Designing a nanobody against an ASCH domain-containing protein

The target is an ASCH domain-containing protein from Paenibacillus, possibly just one domain of it: MKIGDKVYLKAVGNMARGRKELLIKESEITKIGRKYFEVGGGSKPIKFFIENLKQENGGYAANWELYNSKQEIFDEEEFKQLLRDIRSKFNTYGVVNLTLEQLKRISEIINE

The starting nanobody, numbered sequentially rather than by an antibody scheme: EVQLVESGGGLVQAGGSLRLSCVASGILLYRYANAWYRQPPGNERDWVATIKGSITVYADSVKGRFTVSRDNAKNTLYLQMNSLEPEDTATYYCWDNNRKIWGQGTLVTVSS

Backbone model:
């Protein structure tokens, strides 16, 4: 990690609320301190903890998550969507939206 | 059971190299920040390196000598340690930031 490295910011939390599509910003590392680094310049840079790569947001929930590529963001979103779709087939109210044959195939994949 | 198991520690002479492994079971490392920490004898646990996706960050004391990596197919975190110095002597711990869990540690001893 060095100053000038390109990074991508995905909006999360309140910043993402109500949006139909992902908000992604391309940016760069502009400052590296002891415990924090900054992304973007000007009057409102975004701070991240070096140790865990989470946004430092003055004690509030993060608005941005940091990635090295747009593809990493898209892969994470695909994972979430697939997990949500699969979970919907396992209705916890006593109705499972899967056939025995589908369950057999899922069991085979999980137990590979 | 969610578990992190470190291995690869041992006794090595100064200037030598070791590769540590951390195998995860019950969780997938891919989506989250994972880290290496170390605890020198009689001292506090110190941060060494963190990986999230393709982003890697290092403590100043190990930059250029240590490399953190992850093999997602094997669900394994690695720490390649080169140019080892006696002050690198510590128990090395794997950390998963999603589940907030530690491994049991693996001892690295660097002799002069």
């Amino acid at each position: 990690m060095k100053i000038g490295d390109k990074v991508y910011l995905k909006a999360v939390g309140n910043m993402a609320r109500g949006r139909k599509e992902l908000l992604i910003k391309e940016s760069e590392i502009t400052k590296i301190g002891r415990k924090y680094f900054e992304v973007g310049g000007g009057s409102k840079p975004i701070k991240f903890f070096i140790e865990n790569l989470k946004q430092e947001n003055g004690g509030y929930a993060a608005n941005w998550e940091l990635y090295n590529s747009k593809q990493e963001i898209f892969d994470e979103e695909e994972f979430k969507q697939l997990l949500r779709d699969i979970r919907s087939k396992f209705n916890t109210y006593g109705v499972v939206n899967l056939t025995l044959e589908q369950l057999k195939r899922i069991s085979e994949i999980i137990n590979e | 059971e969610v578990q992190l198991v470190e291995s690869g520690g041992g006794l090595v002479q100064a200037g030598g190299s070791l590769r540590l492994s951390c195998v995860a079971s019950g969780i997938l490392l891919y989506r989250y920040a994972n880290a290496w920490y170390r605890q020198p004898p009689g001292n506090e646990r110190d941060w060494v390196a963190t990986i999230k996706g393709s982003i890697t960050v290092y403590a100043d004391s190990v930059k250029g000598r240590f490399t953190v990596s992850r093999d997602n197919a094997k669900n394994t975190l690695y720490l390649q340690m080169n140019s080892l110095e006696p002050e690198d002597t510590a128990t090395y711990y794997c950390w998963d930031n999603n589940r907030k869990i530690w491994g049991q540690g693996t001892l690295v001893t660097v002799s002069s």

All structures and binding changes described here are computational predictions, not measurements.

Round 1. Y30V, in CDR1, is predicted to be neutral. The binder's Tyr30 only grazes target Asp75, and the smaller valine finds no lasting partner, so little appears to be lost. The starting design remains the incumbent, the best design so far.

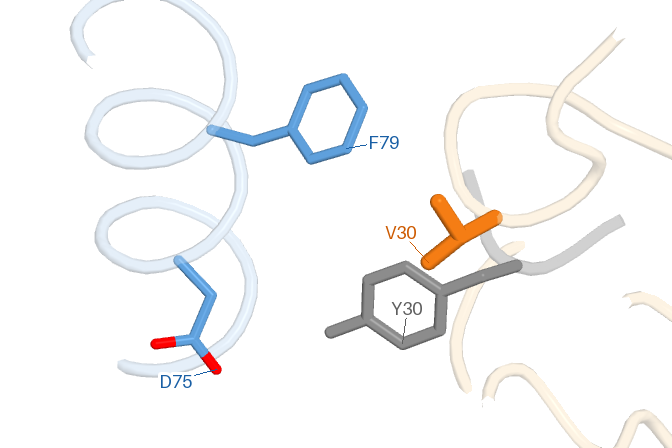
Y30V with target Asp75 and Phe79, showing the old side chain in gray, the new one in orange and the target's residues in blue. The close-ups each come from a single predicted structure, whose polar contacts are dashed; the text follows the consensus of the predictions, so the two can differ.

Round 2. V57N, in CDR2, is expected to hurt. The binder's Val57 rests against target Met1, Ile50 and Leu53. Asparagine adds a hydrogen bond to the Ile50 backbone but loses Leu53, and a polar amide probably suits this hydrophobic patch poorly. Valine stays.

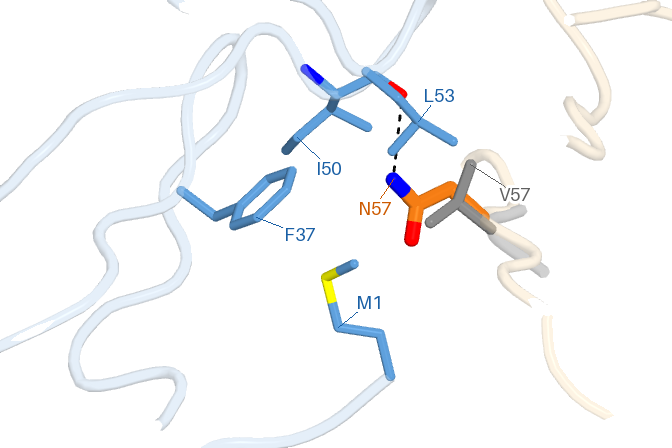
V57N with target Met1, Phe37, Ile50 and Leu53.

Round 3. For Y30F+I55M, the predicted effect is positive. In the binder, Phe30 packs against target Phe79, an aromatic pairing that Tyr30 does not make. Met55, in CDR2, keeps isoleucine's target partners: Leu53, Leu66, Tyr67 and Asn68. Either mutation or both could be responsible, and the pair enters the incumbent.

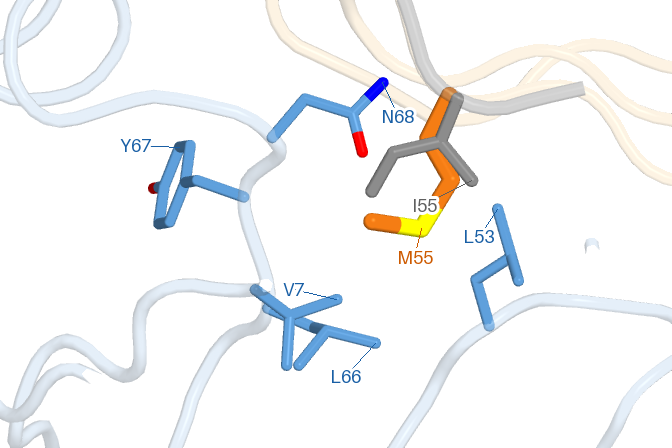
I55M with target Val7, Leu53, Leu66, Tyr67 and Asn68.

Round 4. G53F, in CDR2, is predicted to be beneficial. Glycine hardly reaches target Glu72, whereas the new ring lies against Tyr67 and the helix residues Glu72 and Glu76. Covering this surface apparently outweighs the loss of a hydrogen bond from binder Lys52 to the backbone of target Leu66. Phe53 is carried forward.

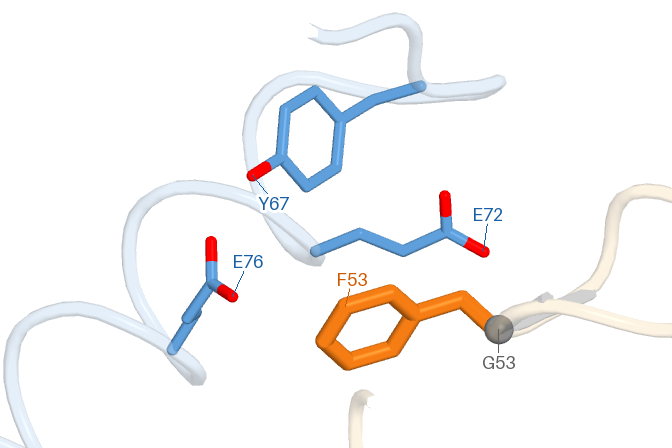
G53F with target Tyr67, Glu72 and Glu76.

Round 5. F53R is expected to hurt. Arginine touches the same target residues as phenylalanine and adds a salt bridge to Glu76. However, binder Leu28 loses target Phe79, and binder Arg31 stops packing against Glu76 and Lys80. The new arginine may compete with Arg31 for Glu76, unsettling CDR1. The incumbent keeps Phe53.

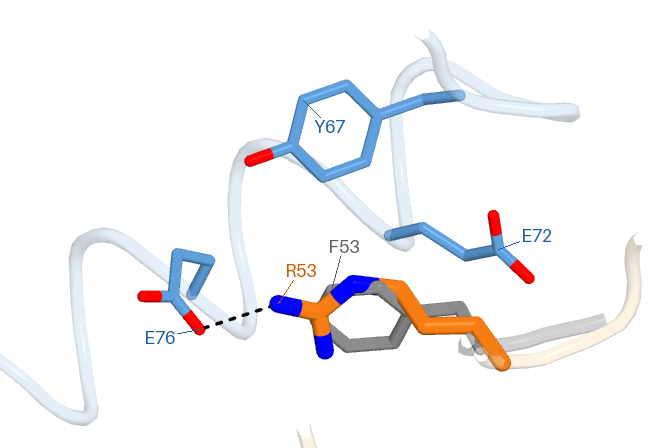
F53R with target Tyr67, Glu72 and Glu76.

Round 6. R31K+S54P is predicted to be strongly deleterious. In CDR1, Arg31 forms a salt bridge with target Glu76 and packs along Glu76, Phe79 and Lys80; lysine sustains none of this. In CDR2, Ser54 hydrogen-bonds to target Asn68 and Glu72 through both backbone and side chain. Proline, lacking both an NH and a hydroxyl, merely leans on Tyr67, Glu72 and Glu76. The binder shifts, gaining some contacts but losing others, including framework Tyr37's hydrogen bond to target Glu51. The blame cannot be divided, and both mutations are dropped.

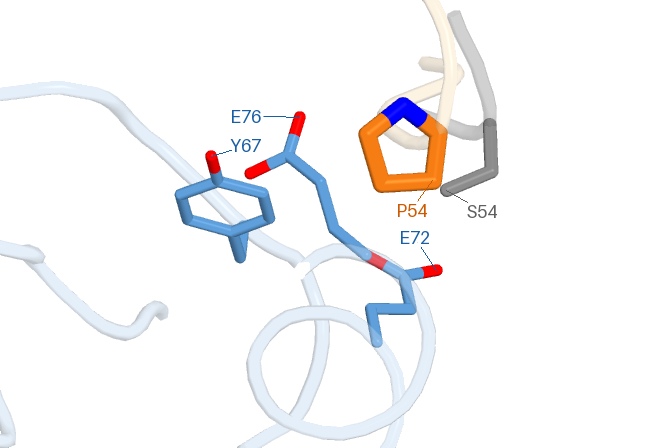
S54P with target Tyr67, Glu72 and Glu76, with the old binder laid onto the new pose.

Round 7. The predicted effect of F30G+V57I is strongly negative. Glycine removes the ring that meets target Phe79, and binder Leu28 and Arg31 lose packing on the same helix. Binder Ile57 keeps target Met1 and Ile50 but trades Leu53 for Phe37. Either change could be costly, and neither is kept.

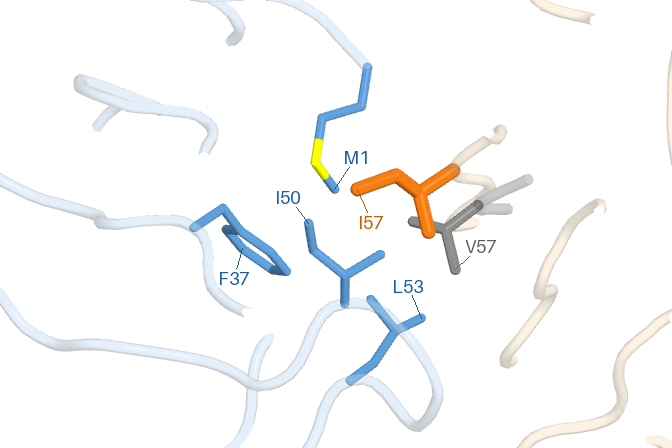
V57I with target Met1, Phe37, Ile50 and Leu53.

Round 8. F53M is expected to make little difference. Methionine still covers target Tyr67 and Glu72, though not Glu76. Beside the results for glycine and arginine, this suggests that the site favors a large, uncharged side chain, aromatic or not. The incumbent stands.

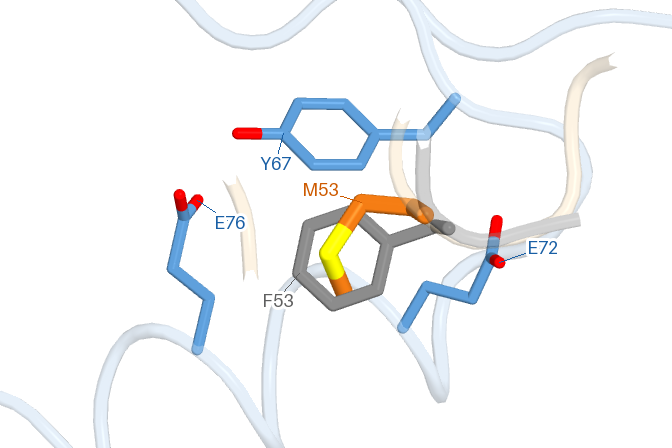
F53M with target Tyr67, Glu72 and Glu76.

Round 9. F30L is expected to hurt badly. Leucine fails to hold target Phe79, and binder Arg31 loses its packing against Glu76 and Lys80. Hydrophobicity alone seems insufficient: phenylalanine's reach and flat face may steady CDR1 on the helix. Valine's neutrality in round 1 is consistent with this, since Tyr30 had no such contact to lose. Phe30 stays.

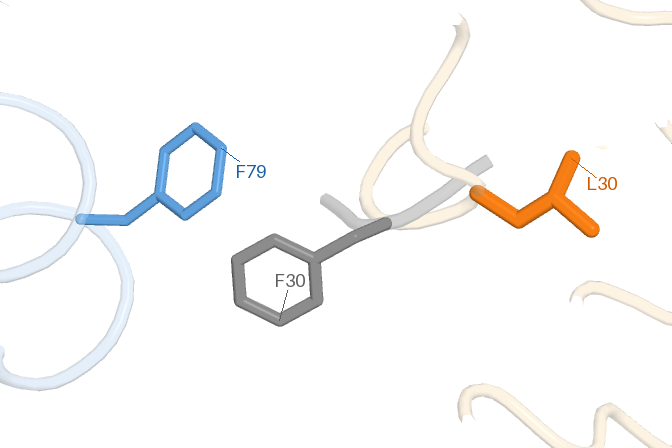
F30L with target Phe79.

Round 10. For T50D, in CDR2, the predicted effect is strongly negative. The binder's Thr50 hydrogen-bonds to the backbone of target Glu51 and packs against Glu51 and Leu53. With aspartate, no reliable binding arrangement emerges, so its contacts are unknown. Burying a negative charge beside a glutamate is a plausible cause. Threonine is retained.

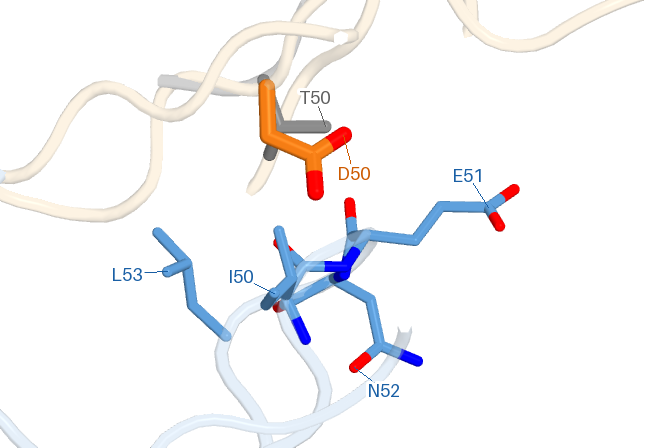
T50D with target Ile50, Glu51, Asn52 and Leu53, with the variant laid onto the earlier design's pose.

Round 11. A33Y+S54N is predicted to be highly deleterious. In CDR1, Ala33 just brushes target Asn52, while the bulkier tyrosine reaches target Lys54. Binder Asn54 keeps the backbone hydrogen bonds but loses serine's side-chain bond to target Asn68. Binder Leu28 and Arg31 also lose contact with target Phe79 and Lys80, respectively. This round cannot separate the mutations, and both are discarded.

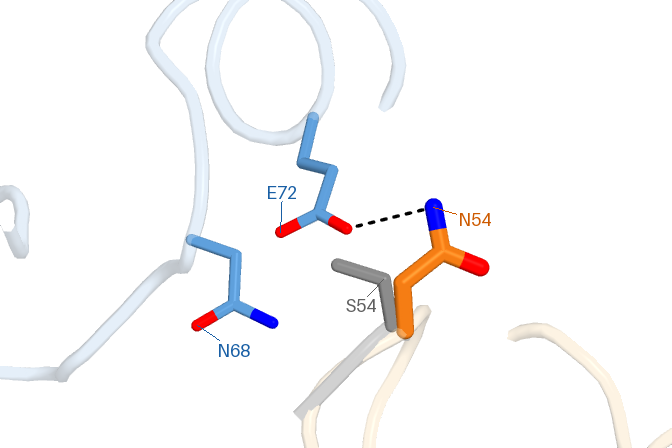
S54N with target Asn68 and Glu72.

Round 12. S54I is expected to hurt severely, and the complex can no longer be modelled with confidence. Isoleucine's side chain cannot reproduce serine's hydrogen bonds to target Asn68 and Glu72, and its branched bulk may crowd them. The incumbent is unchanged.

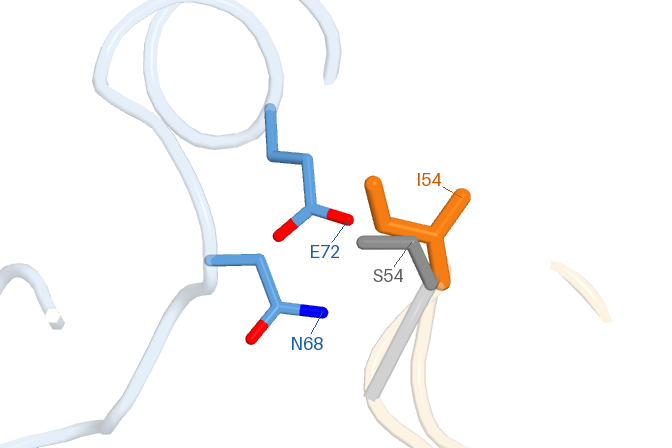
S54I with target Asn68 and Glu72.

Round 13. S54N alone has a strongly negative predicted effect. The backbone bonds and the side-chain bond to target Glu72 survive, but the side-chain bond to Asn68 is again missing. This mutation could therefore account for round 11 by itself. Proline, isoleucine and asparagine together suggest a site fitted to serine's small hydroxyl, so Ser54 stays.

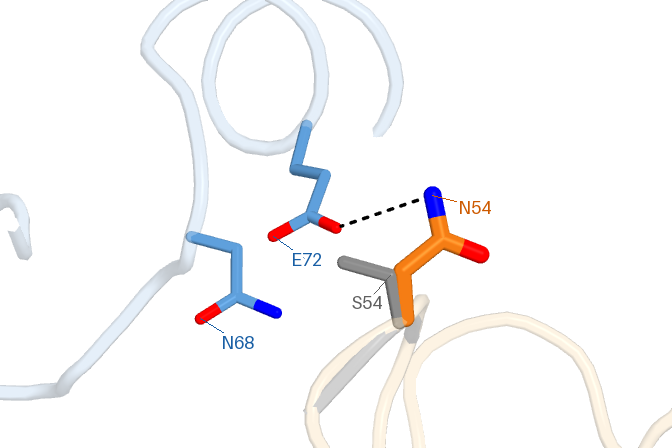
S54N with target Asn68 and Glu72.

Round 14. A33L+F53K is predicted to be deleterious. Binder Leu33 packs against target Asn52, while binder Lys53 gives up phenylalanine's packing for a salt bridge to target Glu76. Binder Leu28 and Arg31 lose the same contacts as in round 5. The resemblance casts suspicion on the positive charge, although leucine may contribute. Neither is adopted.

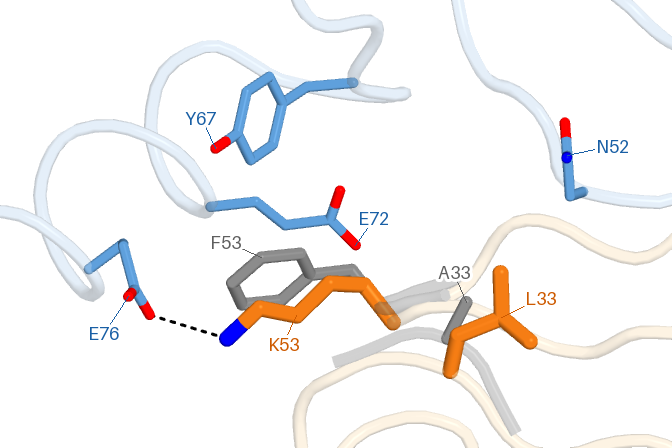
A33L+F53K with target Asn52, Tyr67, Glu72 and Glu76.

Round 15. A33T is expected to help. Like alanine, threonine makes only glancing contact with target Asn52, so its own contacts do not explain the result. The effect may be indirect: binder Lys52 now forms a salt bridge with target Glu65 and lies against Tyr67. Thr33 joins the incumbent.

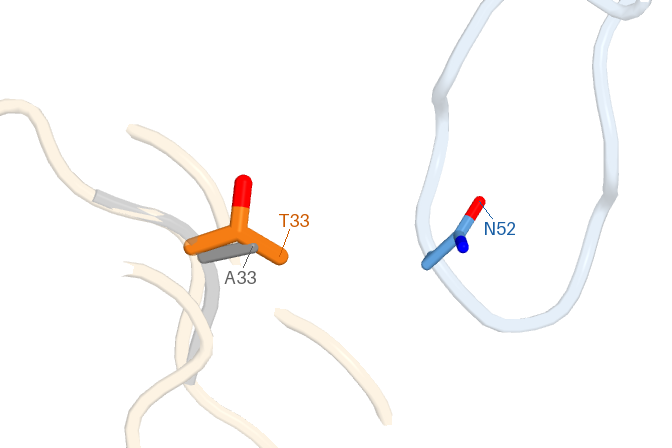
A33T with target Asn52.

Round 16. For N97D, in CDR3, the predicted effect is negligible. Asparagine scarcely meets target Lys54, and aspartate forms a salt bridge with it. The cost of stripping water from the charges may cancel their attraction. Asn97 remains.

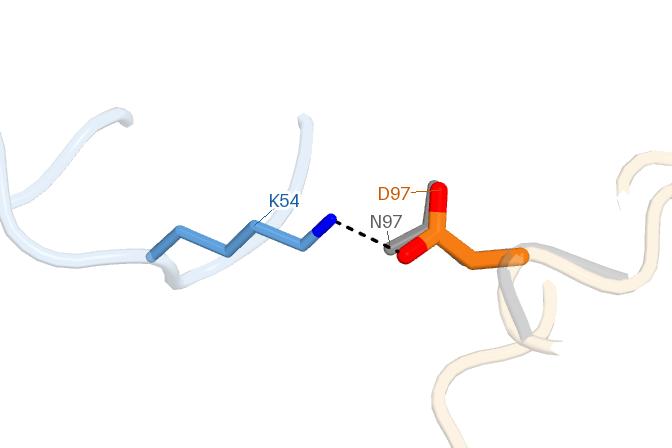
N97D with target Lys54.

Round 17. Y58A, in CDR2, is predicted to be neutral. Neither tyrosine nor alanine has a persistent target contact, so removing the ring probably costs the interface little. The incumbent keeps Tyr58.

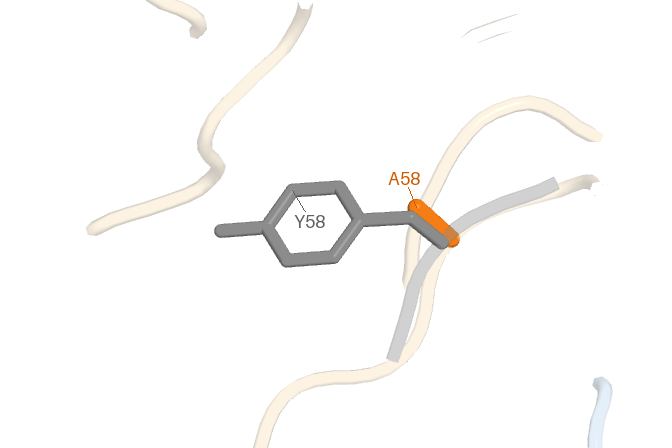
Y58A, with no target residue close enough to be drawn.

The best design is the incumbent from round 15, carrying Y30F+A33T+G53F+I55M. Its interface is modelled with confidence, and it is predicted to bind far better than the start.

Final sequence: EVQLVESGGGLVQAGGSLRLSCVASGILLFRYTNAWYRQPPGNERDWVATIKFSMTVYADSVKGRFTVSRDNAKNTLYLQMNSLEPEDTATYYCWDNNRKIWGQGTLVTVSS

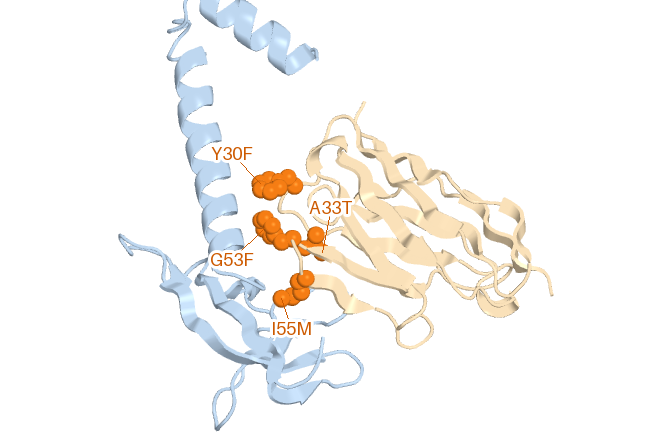
The final complex, with the target in pale blue, the binder in pale orange and the side chains that differ from the start as orange spheres.

The predictions favor a binder that engages this target mainly through CDR1 and CDR2. In CDR1, they favor phenylalanine at position 30, joining Leu28 and Arg31 on target Phe79, with Arg31 also pairing with target Glu76. Threonine is preferred to alanine at position 33, perhaps because it helps binder Lys52 reach target Glu65.

In CDR2, they favor threonine at 50 against target Glu51, a large nonpolar side chain at 53 over target Tyr67 and Glu72, and serine at 54 between target Asn68 and Glu72. Hydrophobic Met55 and Val57 flank target Leu53. Framework Tyr37 and Trp47 complete the interface around target Ile50 and Glu51, though neither was varied.

The changes to avoid, on these predictions, are replacing Phe30 or Ser54, or placing a negative charge at 50, a positive charge at 53 or a polar amide at 57. An added salt bridge or hydrogen bond is not expected to help when it comes at the expense of existing packing.